Side-chain substitutions in a nanobody against a bacterial Big-1 domain-containing protein

The target was a bacterial Big-1 domain-containing protein.

Target sequence: MVTVQVRWKGSNQPVKGSRVALGFDGLDRGVTSPQYTDSNGEARFSGSGTGEVYVDGTTRYTGRLDGRIVVYIPGP

Starting nanobody, numbered sequentially: EVQLVESGGGLVQAGGSLRLSCAASGSISNIIYFGWYRQAPGKQRVVVASISESGKADYSNSVKGRFTISRDNAKNTVYLQMNSLKPEDTAVYYCWLIDSYFRSYWGQGTQVTVSS

Predicted complex (target, then binder):
């Protein structure tokens, strides 16, 4: 299970409605369907591994994809 | 829409080299993955190599050490350098990509024939 929380870098507040997806490393490139963050800025995915977190099409994290990951986007 | 155009296929003697290119054009969102698949006569289409936006490449065991995938993000182009080619590498090679909306696109394929 992977939980991604998106926060504004400036305010440190959760971001609702961001489009989040995971891209897992590997030859076949396992990619999740996009999920939109909830009122707590969270999106949840099954699976685990290594790879990237994409927020609105931009890579915001690279590394282990397991458990809880907090990412920041520029703004307010 | 997105269009994928492969080039660089052809006939080559065993032990030789080829470089495949695939350019993506059209209304392109950011491309998160590129890949090369191949389909030999009478076989299923299988993945050969793939590369992430950050440049992390992965290869099937049958081509590891002989093939190199690379990408030029400014040109939305992926390459496959194929060295030490063997007759068993004979196949139609397909370019593949996934964009930032997780839509898949396939090229029309380019024939690679490796003679003994």
């Amino acid at each position: 299970m992977v939980t991604v929380q998106v926060r504004w870098k400036g305010s440190n507040q959760p971001v609702k409605g961001s489009r989040v997806a995971l891209g897992f490393d590997g030859l076949d490139r396992g990619v999740t369907s996009p999920q939109y963050t909830d009122s707590n800025g969270e999106a949840r995915f099954s699976g685990s591994g290594t790879g990237e977190v994409y927020v609105d099409g931009t890579t915001r994290y690279t590394g282990r994809l397991d458990g809880r990951i907090v990412v920041y986007i520029p703004g307010p | 829409e997105v269009q994928l155009v492969e080039s660089g296929g052809g006939l080559v003697q065993a032990g030789g080299s080829l470089r495949l290119s695939c350019a993506a054009s059209g209304s392109i969102s950011n491309i998160i993955y590129f890949g090369w698949y191949r389909q030999a006569p009478g076989k299923q289409r299988v993945v050969v190599a793939s590369i992430s936006e950050s440049g992390k490449a992965d290869y099937s065991n049958s081509v590891k050490g002989r093939f190199t995938i690379s990408r030029d993000n400014a040109k939305n182009t992926v390459y496959l350098q194929m060295n030490s080619l063997k007759p068993e590498d004979t196949a139609v090679y397909y370019c593949w990509l996934i964009d930032s909306y997780f839509r898949s696109y396939w090229g029309q394929g380019t024939q690679v024939t490796v003679s003994s």

All structures and effects described here are model predictions, and none has been tested by experiment.

The first design changed Ser52 to Phe in the nanobody's CDR2, and its predicted interaction with the target was weaker than that of the starting sequence. A small hydroxyl side chain had given way to a bulky aromatic one, but neither nanobody could be placed reliably on the target, so no contact could account for the difference.

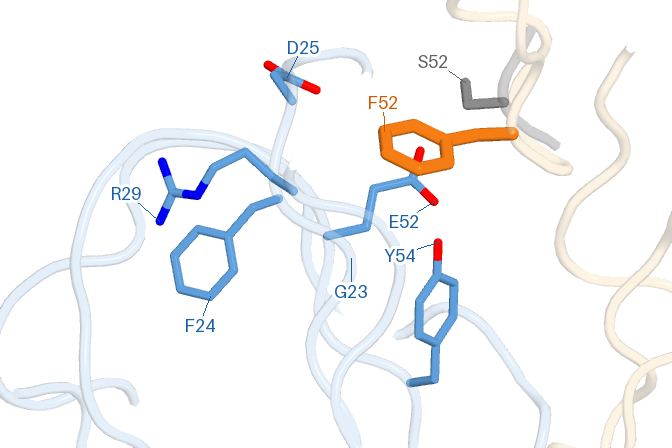
Ser52 to Phe near target Asp25, Arg29, Glu52 and Tyr54, with the old side chain in gray, the new one in orange and target residues in blue. Each close-up shows one of several predicted models, with close polar atoms joined by dashes; some don't hold up in repeat predictions, and the text doesn't count them.

With Ile51 to Pro, also in CDR2, predicted affinity declined from that of the starting sequence. The binding mode again remained uncertain. Proline restricts the backbone and lacks an amide hydrogen, so it may have disturbed the strand leading into the loop.

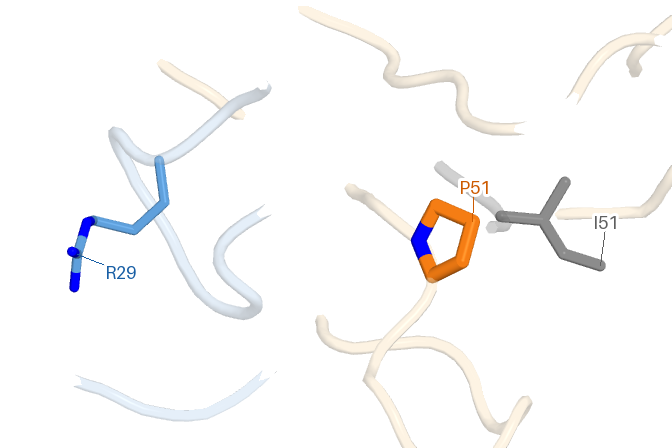
Ile51 to Pro, shown with target Arg29.

Tyr33 to Val, in CDR1, greatly improved predicted binding. The nanobody now adopted a well-defined position, with Val33 resting against target Arg29. The stem of an arginine offers a nonpolar surface, and a compact valine could plausibly settle there where a tyrosine ring was too large. This design became the current lead.

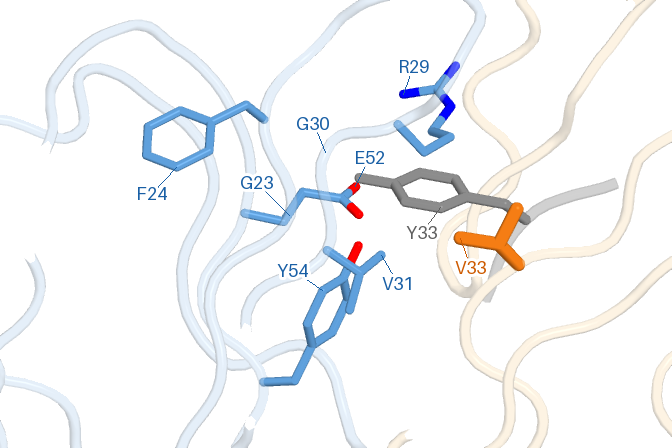
Tyr33 to Val, shown with target Phe24, Arg29, Val31 and Tyr54.

Carrying Ser100 to Ala in CDR3, the nanobody was predicted to bind more weakly than the current lead. Ser100 had hydrogen-bonded to target Arg19 through both backbone and side chain, and alanine kept only the backbone bond. The binder's Phe102 gained contacts with target Arg19 and Ala21, while its Asn30, Ile32 and Ser54 lost their packing against target Gly57, Val31 and Thr59, respectively. The hydroxyl thus appeared to help hold the wider interface in register.

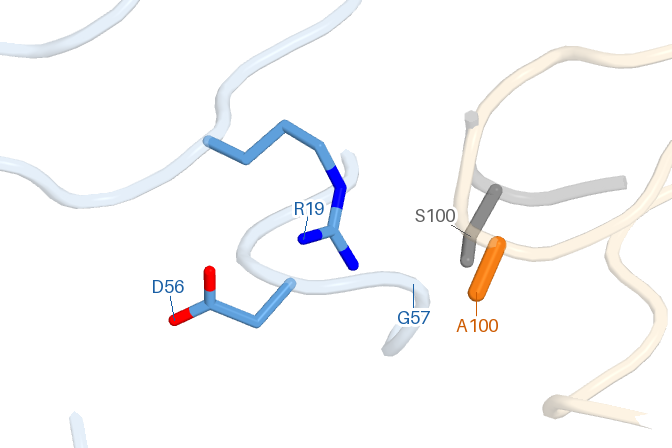
Ser100 to Ala, shown with target Arg19, Asp56 and Gly57.

For Ser50 to Trp, in CDR2, the modelled affinity fell below that of the current lead. Serine had formed a hydrogen bond to the backbone of target Leu27, whereas tryptophan lay against target Leu27 and Gly30. Although the binder's Lys56 gained a contact with target Glu52, Ile32 parted from target Val31, and target Arg29 lost both its contact with Val33 and its salt bridge with Asp58. The large ring seemed to gain surface by displacing more useful interactions.

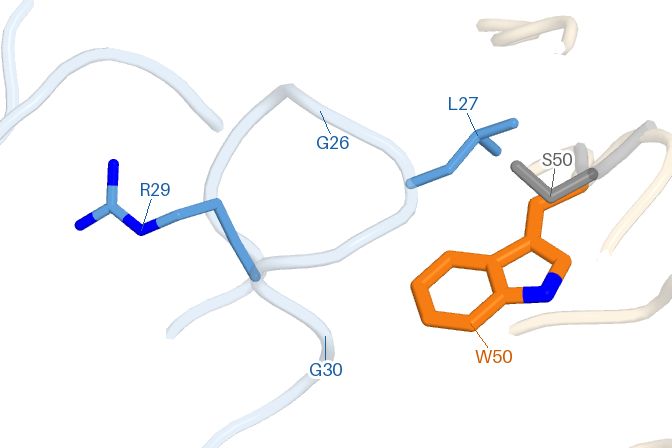
Ser50 to Trp, shown with target Gly26, Leu27, Arg29 and Gly30.

Asp58 to Glu, at the far end of CDR2, weakened computed binding. Aspartate had touched target Gly26 and Leu27 and formed a salt bridge with target Arg29. Glutamate preserved all of these and added packing against the arginine, but its extra methylene brought the carboxylate close to target Asp25. Repulsion between the two acids probably outweighed the added contact.

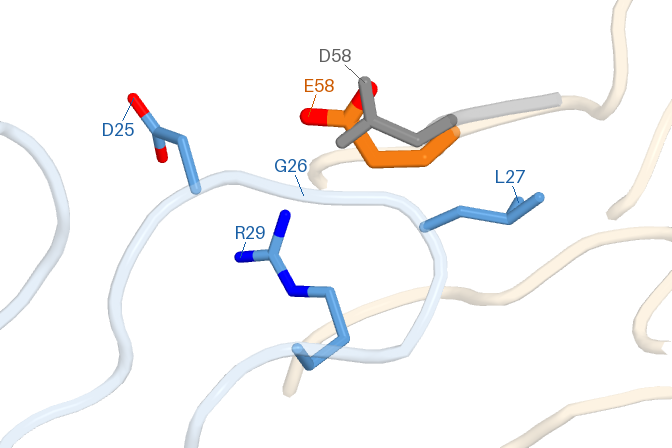
Asp58 to Glu, shown with target Asp25, Gly26, Leu27 and Arg29.

The design bearing Glu53 to Asp in CDR2 had a far weaker predicted interaction than the current lead. Glu53 had lain against target Tyr54 and hydrogen-bonded to both the backbone and the side chain of target Thr59. With aspartate, the model no longer settled on a binding mode. Since the charge was unchanged, the likely cause was a side chain too short to reach the threonine.

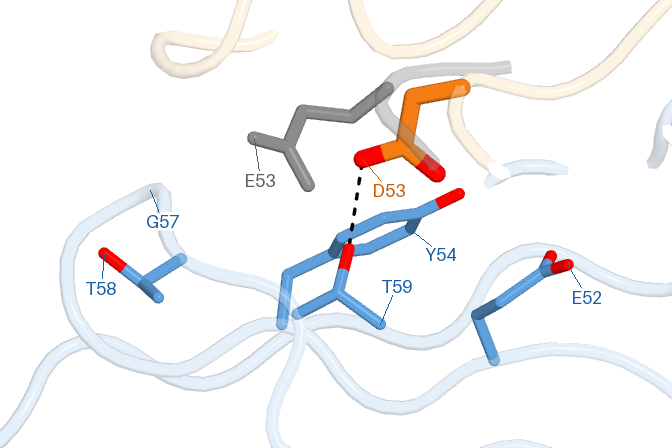
Glu53 to Asp, shown with target Tyr54, Gly57, Thr58 and Thr59.

Predicted affinity dropped steeply from that of the current lead with Ser52 to Asn. In the lead, this serine sat against target Arg29 and hydrogen-bonded to target Glu52, while the asparagine variant gave no dependable complex. An amide can also donate a hydrogen bond, but it may have been too large for the space between these two residues.

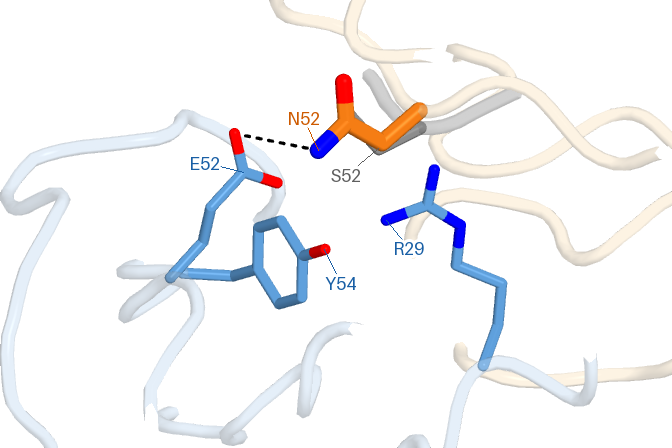
Ser52 to Asn, shown with target Arg29, Glu52 and Tyr54.

Ser52 to Thr greatly weakened predicted binding. Threonine retained a hydroxyl that could in principle have bonded to target Glu52, yet the nanobody's placement became uncertain. That one added methyl group was so costly suggested a tightly confined site, in keeping with the results for asparagine and, in the starting sequence, phenylalanine.

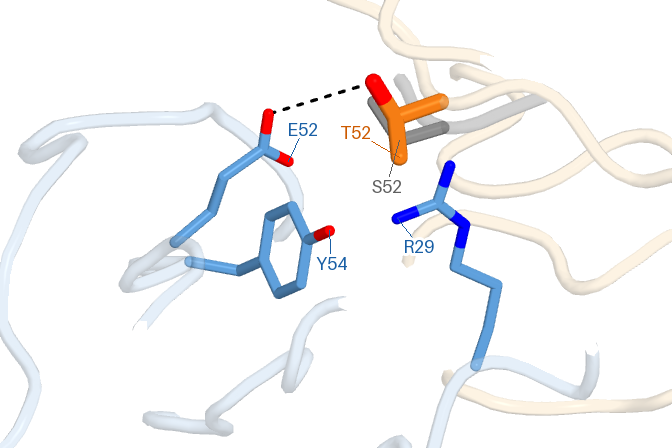
Ser52 to Thr, shown with target Arg29, Glu52 and Tyr54.

Carrying Glu53 to His, the nanobody roughly matched the current lead in predicted binding. Histidine kept the contact with target Tyr54 and the hydrogen bond to the side chain of target Thr59, lost the bond to that residue's backbone, and newly touched target Thr58. Elsewhere, the binder's Ser54 drew away from target Thr59, and its Phe102 from target Pro34. Gains and losses apparently balanced, suggesting that the position needed reach and polarity more than a negative charge. The lead kept Glu53.

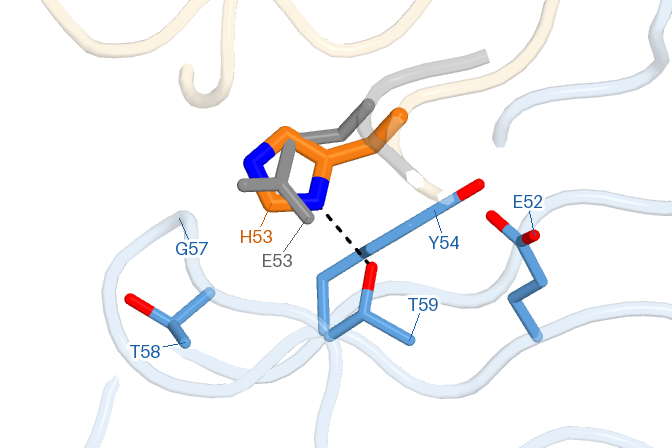
Glu53 to His, shown with target Tyr54, Thr58 and Thr59.

With Ser54 to His, in CDR2, computed affinity declined sharply from that of the current lead. Serine had hydrogen-bonded to target Glu52 while touching target Thr59, and no reliable arrangement was found for the histidine variant. The imidazole ring was probably too bulky to reproduce such a short-range bond.

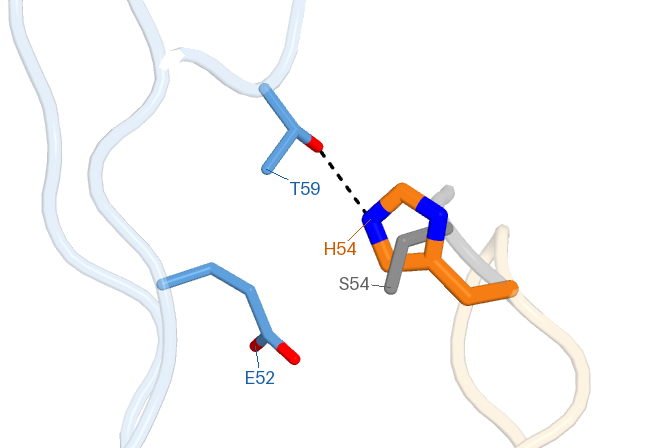
Ser54 to His, shown with target Glu52 and Thr59.

Ser50 to Phe weakened modelled binding. The ring touched target Leu27 but could not replace serine's hydrogen bond to that residue's backbone, and the binder's Val33 lost its contact with target Arg29. Tryptophan had incurred the same two losses, which suggested that a small polar group suited this spot better than an aromatic one, despite the neighboring leucine.

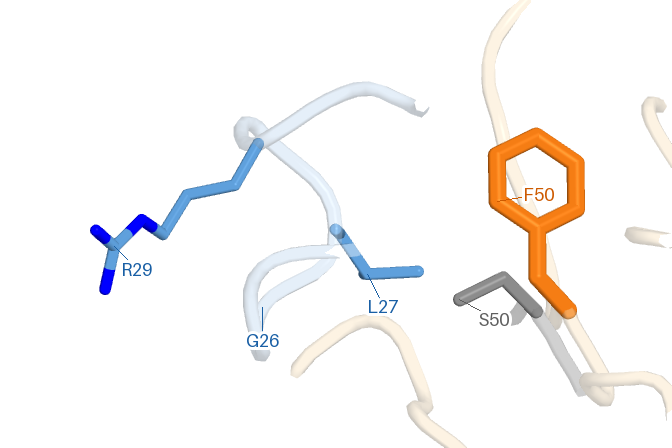
Ser50 to Phe, shown with target Gly26, Leu27 and Arg29.

With Ile32 to Leu in CDR1, the nanobody formed a stronger predicted interaction than the current lead. Isoleucine had touched target Val31, Tyr54 and Gly57, and leucine kept only the latter two, so the contacts alone did not explain the gain. Leucine branches farther from the backbone and may have fitted with less strain. This design, containing Leu32 and Val33, became the current lead.

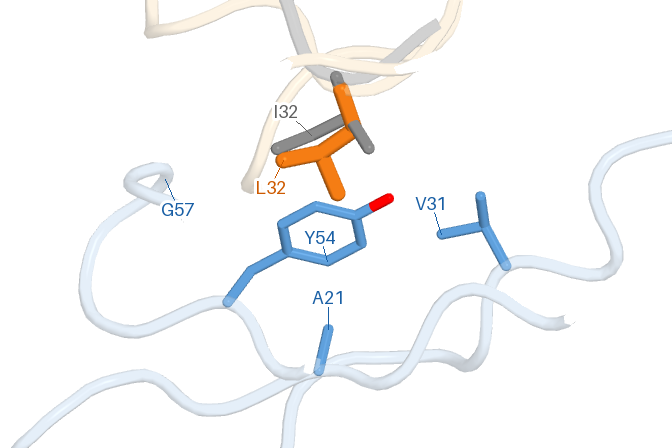
Ile32 to Leu, shown with target Ala21, Val31, Tyr54 and Gly57.

For Asn30 to Phe, in CDR1, predicted affinity fell far below that of the current lead. Asparagine had rested on target Gly57 and hydrogen-bonded to its backbone, and with phenylalanine the complex was no longer well defined. Glycine leaves its backbone accessible to a polar partner, a role that a larger, nonpolar ring presumably could not fill.

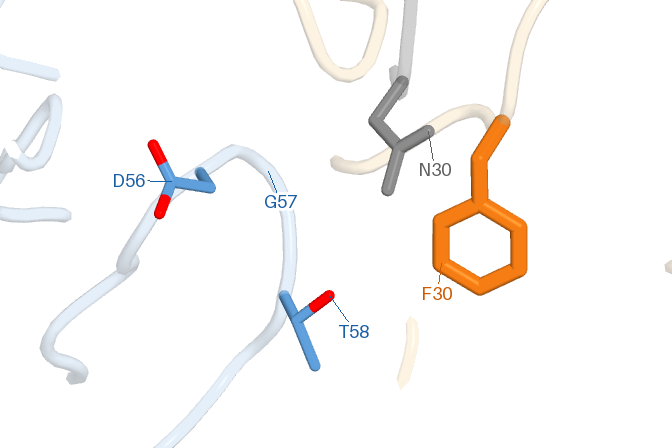
Asn30 to Phe, shown with target Asp56, Gly57 and Thr58.

Val33 to Lys greatly weakened predicted binding. In place of valine's contact with target Arg29, the model offered no trustworthy binding mode. Lysine would have brought a long, positively charged chain next to the arginine. Together with the result for tyrosine, this pointed to a preference for a small nonpolar residue.

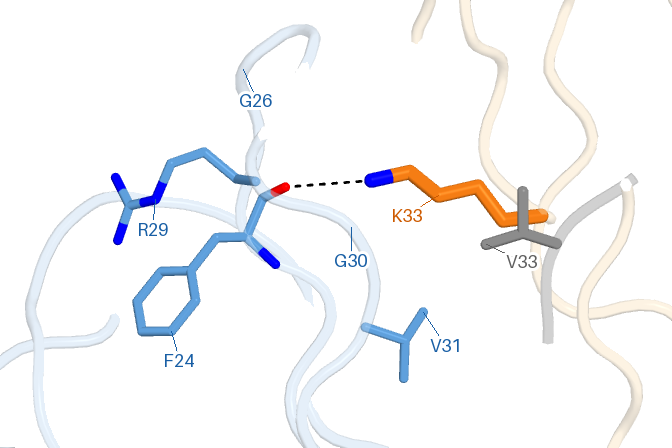
Val33 to Lys, shown with target Phe24, Arg29, Gly30 and Val31.

Carrying Glu53 to Gln, the nanobody was predicted to bind far more strongly than the current lead. Glutamine retained the contact with target Tyr54 and both hydrogen bonds to target Thr59, and added one to the backbone of target Gly57. The binder's Val33 also reached target Val31, its Ser50 hydrogen-bonded to target Arg29, and the backbone of its Ser54 bonded to target Glu52. Glutamine has the reach of glutamate, but its amide can donate to a backbone carbonyl and carries no charge to repel nearby target Glu52. Because histidine had brought no net gain, the length and geometry of the amide probably mattered more than neutrality alone. The substitution was retained.

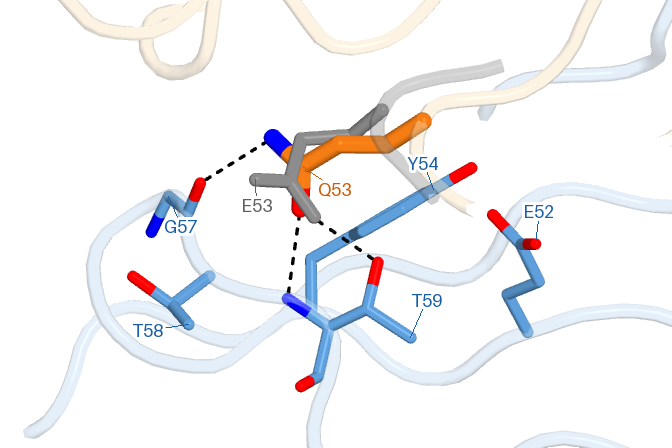
Glu53 to Gln, shown with target Glu52, Tyr54, Gly57 and Thr59.

The best design overall combined Ile32 to Leu, Tyr33 to Val and Glu53 to Gln. It had a confidently modelled interface and was predicted to bind far better than the starting nanobody.

Final sequence: EVQLVESGGGLVQAGGSLRLSCAASGSISNILVFGWYRQAPGKQRVVVASISQSGKADYSNSVKGRFTISRDNAKNTVYLQMNSLKPEDTAVYYCWLIDSYFRSYWGQGTQVTVSS

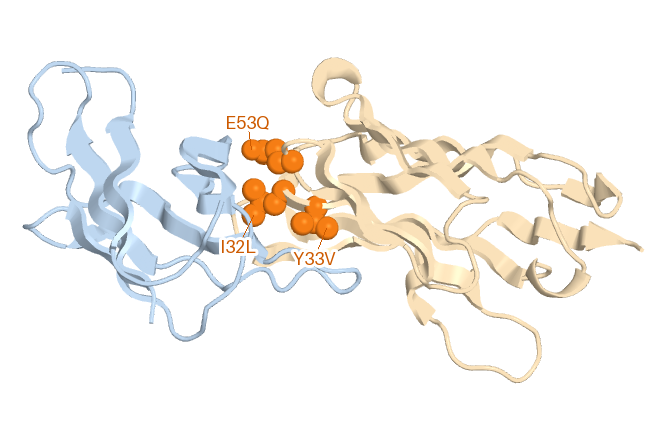
The final complex, with the target in pale blue, the nanobody in pale orange and the side chains that differ from the start as orange spheres.

The predictions favored a binder that met the target's loop from Asp25 to Val31 with closely fitted side chains. These were a compact, nonpolar Val33 against target Arg29 and Val31, a small Ser50 bonding to target Arg29 and the Leu27 backbone, and a short acid, Asp58, pairing with the arginine. The binder's Lys56 formed a salt bridge with target Asp25 and its framework Val47 touched target Leu27, though neither was varied.

Along the target's stretch from Glu52 to Thr59, the predictions favored precise hydrogen bonding. Serines at binder positions 52 and 54 engaged target Glu52, Asn30 engaged the backbone of target Gly57, and the long, neutral amide of Gln53 linked target Gly57 and Thr59, while Leu32 supplied nonpolar contact with target Tyr54. In CDR3, a hydroxyl at position 100 was preferred for target Arg19. That arginine also engaged the binder's Tyr101, and Ile98 and Phe102 together covered target Val31 to Pro34, but these three positions went untested.

The predictions disfavored aromatic rings at binder positions 30, 33, 50 and 54, lysine at 33, proline at 51, even slight enlargement of Ser52, a shortened side chain at 53, and an acid at 58 long enough to approach target Asp25.